Engineer: The target is a polyketide cyclase/dehydrase/lipid transport protein from Chitinophagaceae.

Target sequence: MYRIFLMLMLFTGAKVNAQMTAAQKFHWDADTAAVFSVKSLPVWDLIKETGKWNEISNGYVQSVTVMGDHPNQTRVVKFADGKERKDLVAQYQPEYKMIVLKLAAPLPAGIKEGVMAFYVTNKEAGGSELRITIVVKGEDVPKAALVEELKQEAAAYLKGVSARVSGK

Starting nanobody, numbered sequentially: QVQLQESGGGLVQAGGSLRLSCAASGTIGDDFIMGWYRQAPGKQREWVAGIMFYGDKRYADFVKGRFTISRDNAKNTVFLQMNSLKPEDTAVYYCNRREFGGDDDDTPWGKGTQVTVSS

Here is the predicted structure of the unmutated complex.
């Protein structure tokens, strides 16, 4: 009477492996965040000004020059070490408190795409979170180098935003 | 190319309820933002509600707790439960899919579903 249960266990292993492989295609190359005691709006008010990110970079960014308005605003970012990078504000979604940056041409050698996404959330326990995700497509060595560079930039923004919302 | 089809609209009296559905021809899983928008005659399309990865839900201020967004990833379907409907909610309602971290410009719009709220 109680032997119907044994036949269902044979199929789960193969499905799990296939699902994990498909999910790995959509994983971020880096995913980092900071948590704040303030609600999301003060954090959004800092990052929504895409031309003022030198002010939230803990000294990592020297200046940002913007061209155009949303959508399709472009930027030239000058870093404290003297390097420059062009990027595109590919998504500007105030309703979601979200900004997506794509690196603009010319891209580093061996790189096909670089994306940084910035996303602010209220937390249920109180406070807020700024999350930064990174996706890079390219050849393995230049990809790894760019991921590390973008992680350093992201960490600088998290520190800079933390400092700014602490004084509020 | 993902296609979106909205349904569940209709005529309802003020104070009534409707449940809108959005069937997608492809995945709406964790990498996608699903949103509801509406457009009344002579007005711009406006955002109503959205659901992001990790179940993060957002609502326009005019919703004031009356609507609830949800999704069923296994069925590739997004819902909008609309309660306490008012005549000013009369519009064509559209769903939208955007890839988080991607380019929004290529996201198609469906035909929408008409919601009409009478006094």
């Amino acid at each position: 009477m109680y032997r119907i249960f044994l036949m269902l266990m044979l199929f789960t292993g193969a499905k799990v492996n296939a699902q994990m492989t498909a999910a790995q295609k959509f994983h971020w190359d880096a995913d980092t965040a900071a948590v704040f005691s303030v609600k999301s709006l003060p954090v959004w008010d800092l990052i929504k000004e895409t031309g003022k990110w030198n002010e939230i970079s803990n000294g990592y960014v020297q200046s940002v020059t913007v061209m155009g308005d949303h959508p399709n605003q472009t930027r030239v970012v000058k870093f404290a070490d003297g390097k420059e990078r062009k990027d595109l504000v590919a998504q500007y979604q105030p309703e979601y408190k979200m900004i997506v940056l794509k690196l603009a041409a010319p891209l580093p050698a061996g790189i096909k795409e670089g994306v940084m996404a910035f996303y602010v959330t209220n937390k249920e326990a109180g406070g807020s979170e700024l999350r930064i995700t990174i996706v890079v497509k390219g050849e393995d060595v230049p990809k790894a180098a760019l991921v590390e560079e973008l992680k350093q930039e992201a960490a600088a923004y998290l520190k800079g935003v933390s400092a700014r919302v602490s004084g509020k | 190319q993902v296609q979106l089809q909205e349904s569940g609209g209709g005529l309802v009296q003020a104070g009534g309820s409707l449940r809108l559905s959005c069937a997608a021809s492809g995945t709406i899983g964790d990498d996608f933002i699903m949103g509801w928008y509406r457009q009344a005659p002579g007005k711009q399309r406006e955002w109503v509600a959205g659901i992001m990865f990790y179940g993060d839900k957002r609502y326009a201020d005019f919703v004031k707790g009356r609507f609830t967004i949800s999704r069923d990833n296994a069925k590739n379907t997004v819902f909008l439960q609309m309660n306490s409907l008012k005549p000013e909610d009369t519009a064509v309602y559209y769903c939208n899919r955007r890839e988080f971290g991607g380019d929004d410009d290529d996201t198609p719009w469906g035909k929408g579903t008409q919601v009409t709220v009478s006094s």

Analyst: Every structure and outcome here is computed, and none has been confirmed by experiment.

Engineer: Does Gly102Lys in CDR3 make a better or a worse binder?

Analyst: A far worse one, by prediction. Gly102's backbone hydrogen-bonds to Gln91 on a target strand. With lysine, no reliable complex emerges, so I can only infer that the loop accommodates a long, charged side chain poorly.

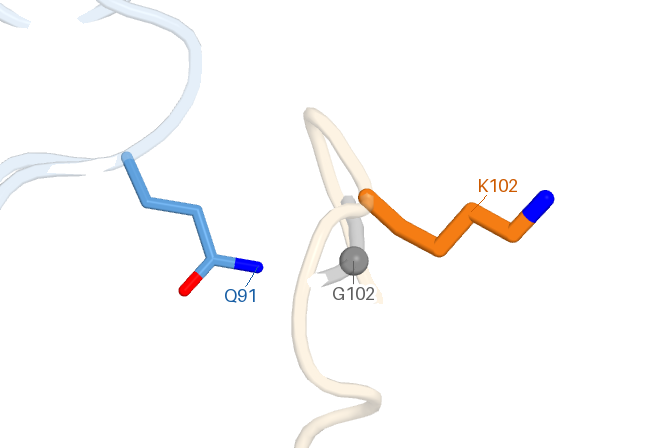
Gly102Lys beside target Gln91, with the old side chain gray, the new one orange and target residues blue. Here and below, any dashes link polar atoms that lie close in one sampled model; the discussion ignores those that don't recur across predictions.

Engineer: What's the verdict on Arg58Gln in CDR2?

Analyst: Very unfavourable, with much weaker predicted binding. Arg58 packs on target Tyr96 and hydrogen-bonds to the backbone of Tyr96 and Val120, despite the target's positive Lys97 nearby. Glutamine yields no dependable pose, perhaps because it lacks arginine's reach and multiple donors.

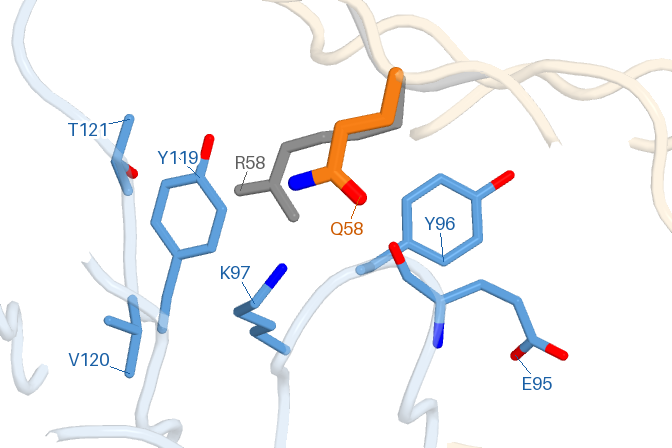
Arg58Gln overlaid on the earlier pose, near target Tyr96, Lys97 and Val120.

Engineer: If I drop Asp56Ser + Arg58Trp + Asp105Leu, do I miss a better binder?

Analyst: No, predicted binding declines sharply. In the parent sequence, Asp56 hydrogen-bonds to target Tyr119, Arg58 holds the target backbone, and CDR3's Asp105 grazes target Asn72. The variant has no trustworthy placement. Losing arginine might suffice, but these substitutions can't be separated.

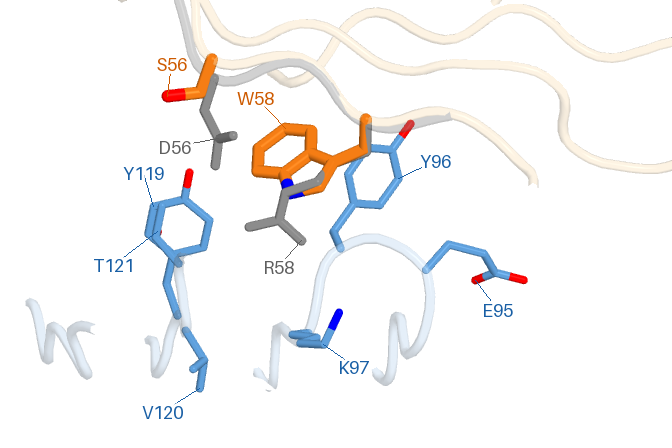
Arg58Trp and Asp56Ser overlaid on the earlier pose, near target Tyr96, Tyr119 and Val120.

Engineer: Gly102Leu: good idea or bad idea?

Analyst: Bad idea; predicted binding drops. Leucine keeps the backbone bond to target Gln91, but the binder's Asp104 stops packing on that residue. The added bulk may shift the loop.

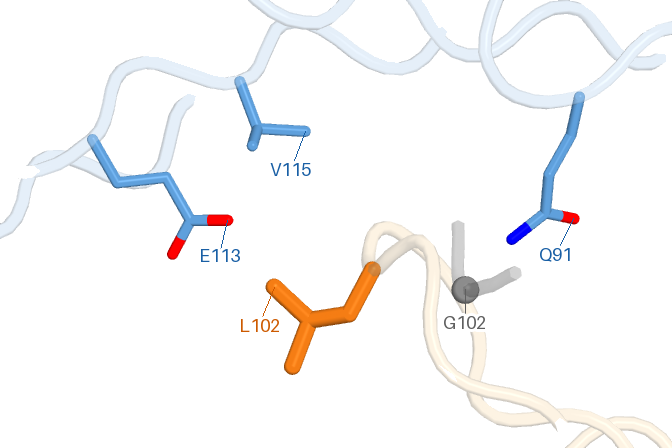
Gly102Leu with target Gln91, Glu113 and Val115.

Engineer: Is the binder better or worse with Gly35Val in CDR1?

Analyst: It's predicted to be much worse. Gly35 lightly touches Tyr96, on a target helix, and valine leaves the docking unresolved. A branched side chain may take space that ring needs.

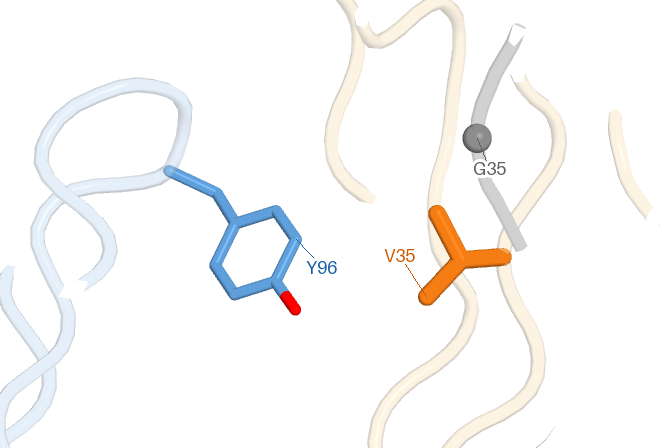
Gly35Val beside target Tyr96.

Engineer: How does Gly102Asn fare?

Analyst: Unfavourably, with weaker modelled binding. The backbone bond to target Gln91 goes, as does Asp104's packing there, and asparagine only brushes target Glu113 and Val115. Charged, hydrophobic and polar replacements all lose, suggesting the loop needs glycine's small size or backbone freedom.

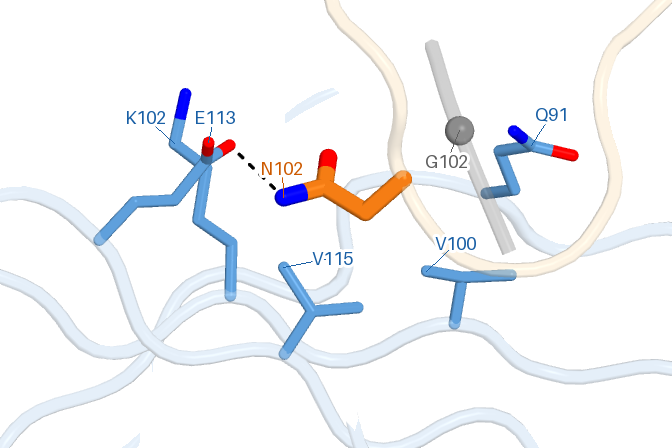
Gly102Asn with target Gln91, Glu113 and Val115.

Engineer: Would skipping Gly50Leu in CDR2 cost me a better binder?

Analyst: No, computed binding falls steeply. Like Gly35, Gly50 just touches target Tyr96, and enlarging it leaves no credible pose. Both glycines probably make room for the tyrosine.

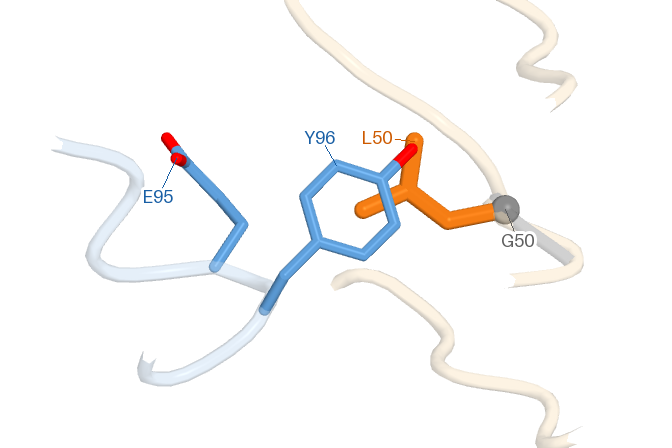
Gly50Leu overlaid on the earlier pose, near target Glu95 and Tyr96.

Engineer: Is Asp31Glu in CDR1 a good idea?

Analyst: A very good one; predicted affinity rises greatly, and this becomes the parent sequence. Both side chains pack on Phe26 in a target loop. Elsewhere, the binder's Tyr54 gains packing on target Trp28 and hydrogen bonds to Trp28 and the target's own Asp31. Binder Arg58 loses its packing on Tyr96 and its proximity to Lys97, while binder Phe100 leaves target Met98. The extra methylene may let the binder settle differently, though the local contact doesn't explain the gain.

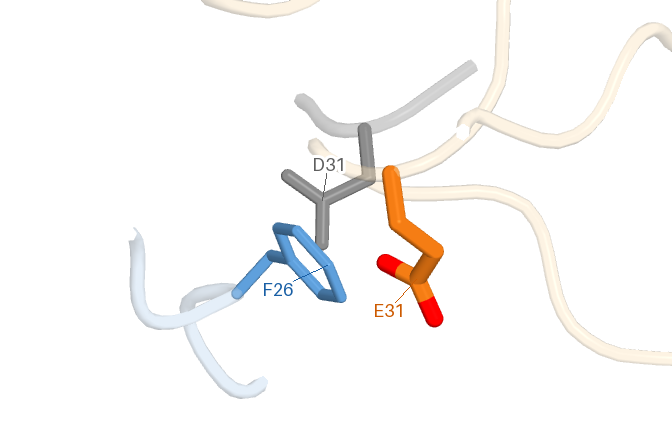
The binder's Asp31Glu beside target Phe26.

Engineer: Does Asp103Asn in CDR3 help or hurt?

Analyst: It's predicted to help, and it carries forward. A salt bridge to target Lys102 becomes a hydrogen bond. The contacts don't show why that wins, but a neutral amide might ease repulsion beside the binder's Asp104 and Asp105 while still engaging the lysine.

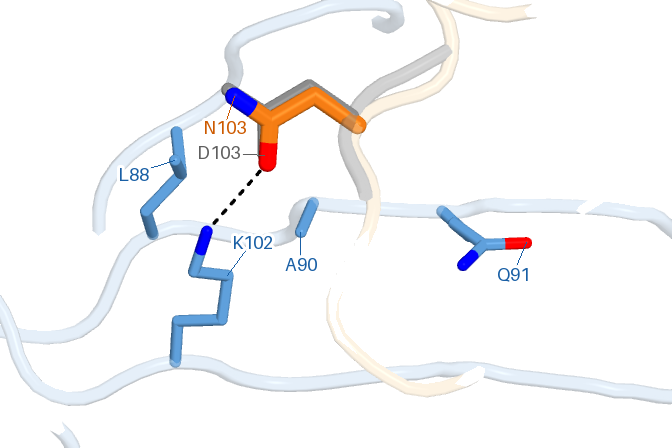
Asp103Asn with target Ala90, Gln91 and Lys102.

Engineer: What about Tyr54Trp in CDR2?

Analyst: Neutral; predicted binding is about unchanged, so the parent sequence stays. Tyrosine hydrogen-bonds to target Trp28 and Asp31 and packs on Trp28, Arg131 and Thr133. Tryptophan packs on target Tyr119 instead. Meanwhile, binder Asp30 gains packing and a salt bridge with target Lys25, and binder Phe53 reaches target Phe26, which may offset the losses.

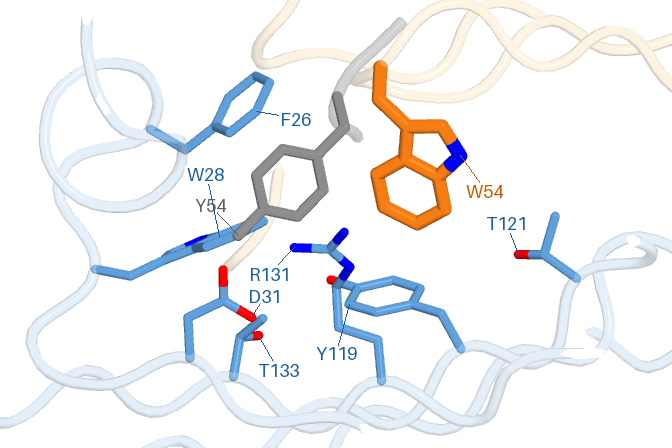
Tyr54Trp among target Trp28, Asp31, Tyr119, Arg131 and Thr133.

Engineer: Would I miss anything by leaving out Met34Ile + Tyr54His + Gly102Leu?

Analyst: No, expected binding is far weaker. CDR1 position 34 grazes target Tyr96 either way. Histidine loses tyrosine's hydrogen bonds and merely skims target Trp28, Tyr119 and Arg131. Leu102 keeps its backbone bond to target Gln91, but binder Phe100 loses its own, and binder Arg98 releases target Gln93. Gly102Leu hurts alone in an earlier round, so it plausibly shares the blame.

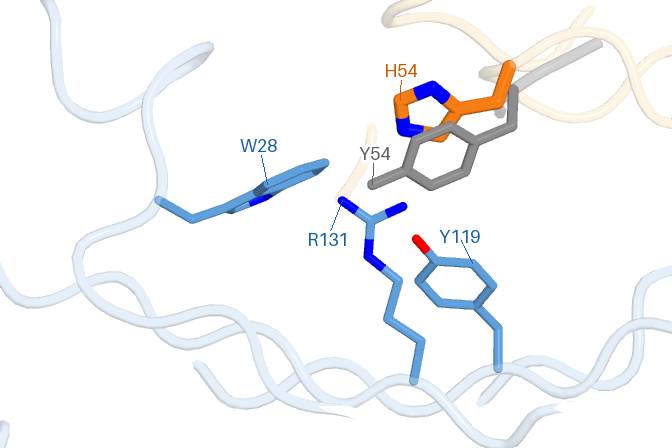
Tyr54His near target Trp28, Tyr119 and Arg131, with the old binder overlaid on the new pose.

Engineer: Gly29Glu in CDR1: good or bad for binding?

Analyst: Neither; predicted binding holds steady, and glycine stays. Neither residue makes lasting contact with the target, so the charge seems to have no partner.

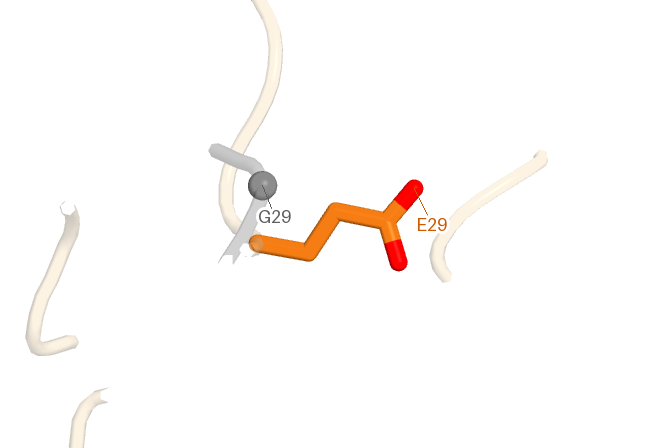
Gly29Glu, with no target residue near enough to draw.

Engineer: Does Asp30Ser + Tyr54Arg + Gly101Leu give a better or a worse binder?

Analyst: A better one by prediction, and it becomes the parent sequence. Where Asp30 grazes target Phe26, serine hydrogen-bonds to target Lys25's backbone. Arg54 still packs on target Trp28, forms a salt bridge with target Asp31 and hydrogen-bonds to Tyr119, although the like-charged Arg131 is close. In CDR3, Leu101 keeps glycine's backbone bond to target Lys102 and adds packing on Phe26, Val115 and Val135, a hydrophobic patch suited to leucine.

Binder Arg98 moves its hydrogen bond from target Gln93 to Gln91 and packs there, while binder Phe100 trades target Trp28 and Val115 for Met98. No single substitution can take the credit.

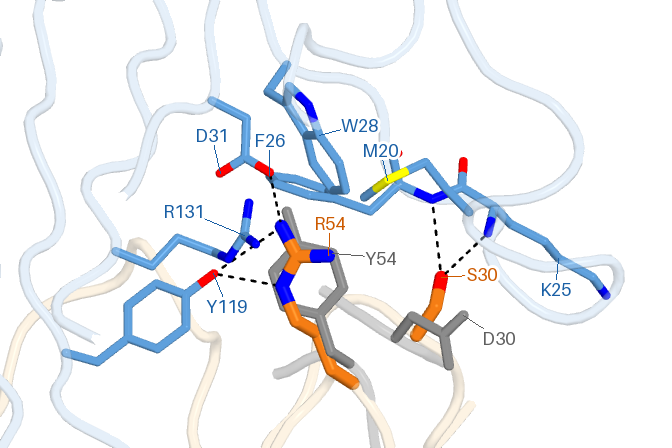
Tyr54Arg and Asp30Ser with target Lys25, Phe26, Trp28, Asp31, Tyr119 and Arg131.

Engineer: What's the verdict on Gly29Glu in this parent sequence?

Analyst: Unfavourable, with weaker predicted binding. Glycine has no steady contact, whereas glutamate brushes target Phe26, and binder Phe100 loses its packing on target Met98. The cause is unclear, but a substitution tolerated in one background can cost in another.

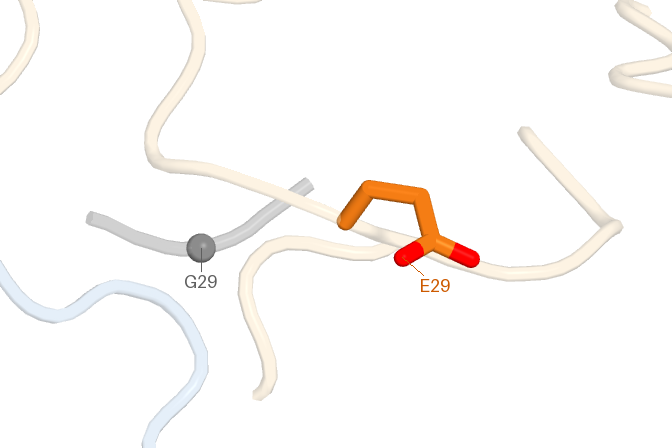
Gly29Glu with the old binder overlaid on the new pose and no target residue near enough to draw.

Engineer: Would dropping Gly29Glu + Phe53Met + Lys57Ile mean missing a better binder?

Analyst: No, modelled binding declines. Glu29 again grazes target Phe26. In CDR2, Phe53's packing on target Tyr119 gives way to methionine's on Phe26, and position 57 has no persistent contact either way. Gly29Glu already hurts alone here, so the effects of the other two are uncertain.

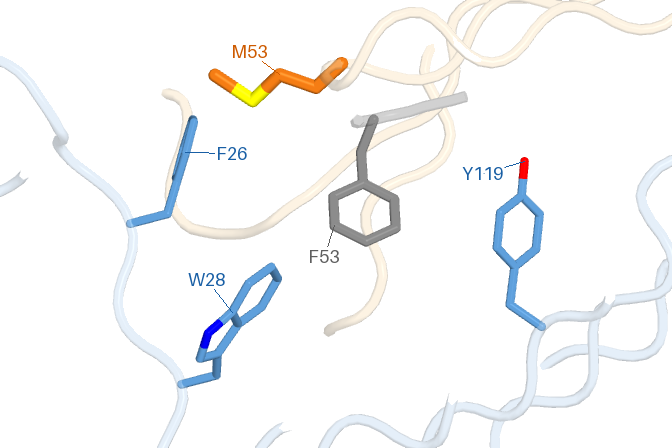
Phe53Met with target Phe26, Trp28 and Tyr119.

Engineer: Which design comes out best?

Analyst: The one with Asp30Ser + Asp31Glu + Tyr54Arg + Gly101Leu + Asp103Asn, predicted to bind far better than the start, with a confidently modelled interface.

Its sequence: QVQLQESGGGLVQAGGSLRLSCAASGTIGSEFIMGWYRQAPGKQREWVAGIMFRGDKRYADFVKGRFTISRDNAKNTVFLQMNSLKPEDTAVYYCNRREFLGNDDDTPWGKGTQVTVSS

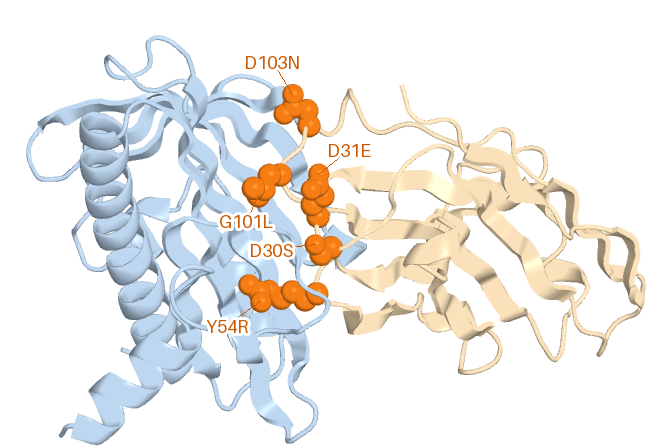
The final complex, with the target pale blue, the binder pale orange and side chains that differ from the start as orange spheres.

Engineer: So what does this target want from a binder?

Analyst: The predictions favor hydrophobic and aromatic side chains around target Tyr96, Met98 and Tyr119, supplied by binder Ile33, framework Trp47, Met52, Phe53 and Phe100, with Arg58 reaching the target backbone. Along target Gln91 and Gln93, they favor CDR3 hydrogen bonds from Arg98, Asp104 and the backbone of positions 99, 100 and 102.

Glutamate at binder position 31, against target Phe26, brings the largest predicted gain, and neutral Asn103 is preferred beside target Lys102. Ser30, Arg54 and Leu101 are favored as a set, offering a small polar group, a positive charge for target Asp31 and cover for a hydrophobic patch.

The predictions argue against enlarging the binder's Gly35, Gly50 or Gly102, replacing Arg58, or putting glutamate at position 29 in the final background.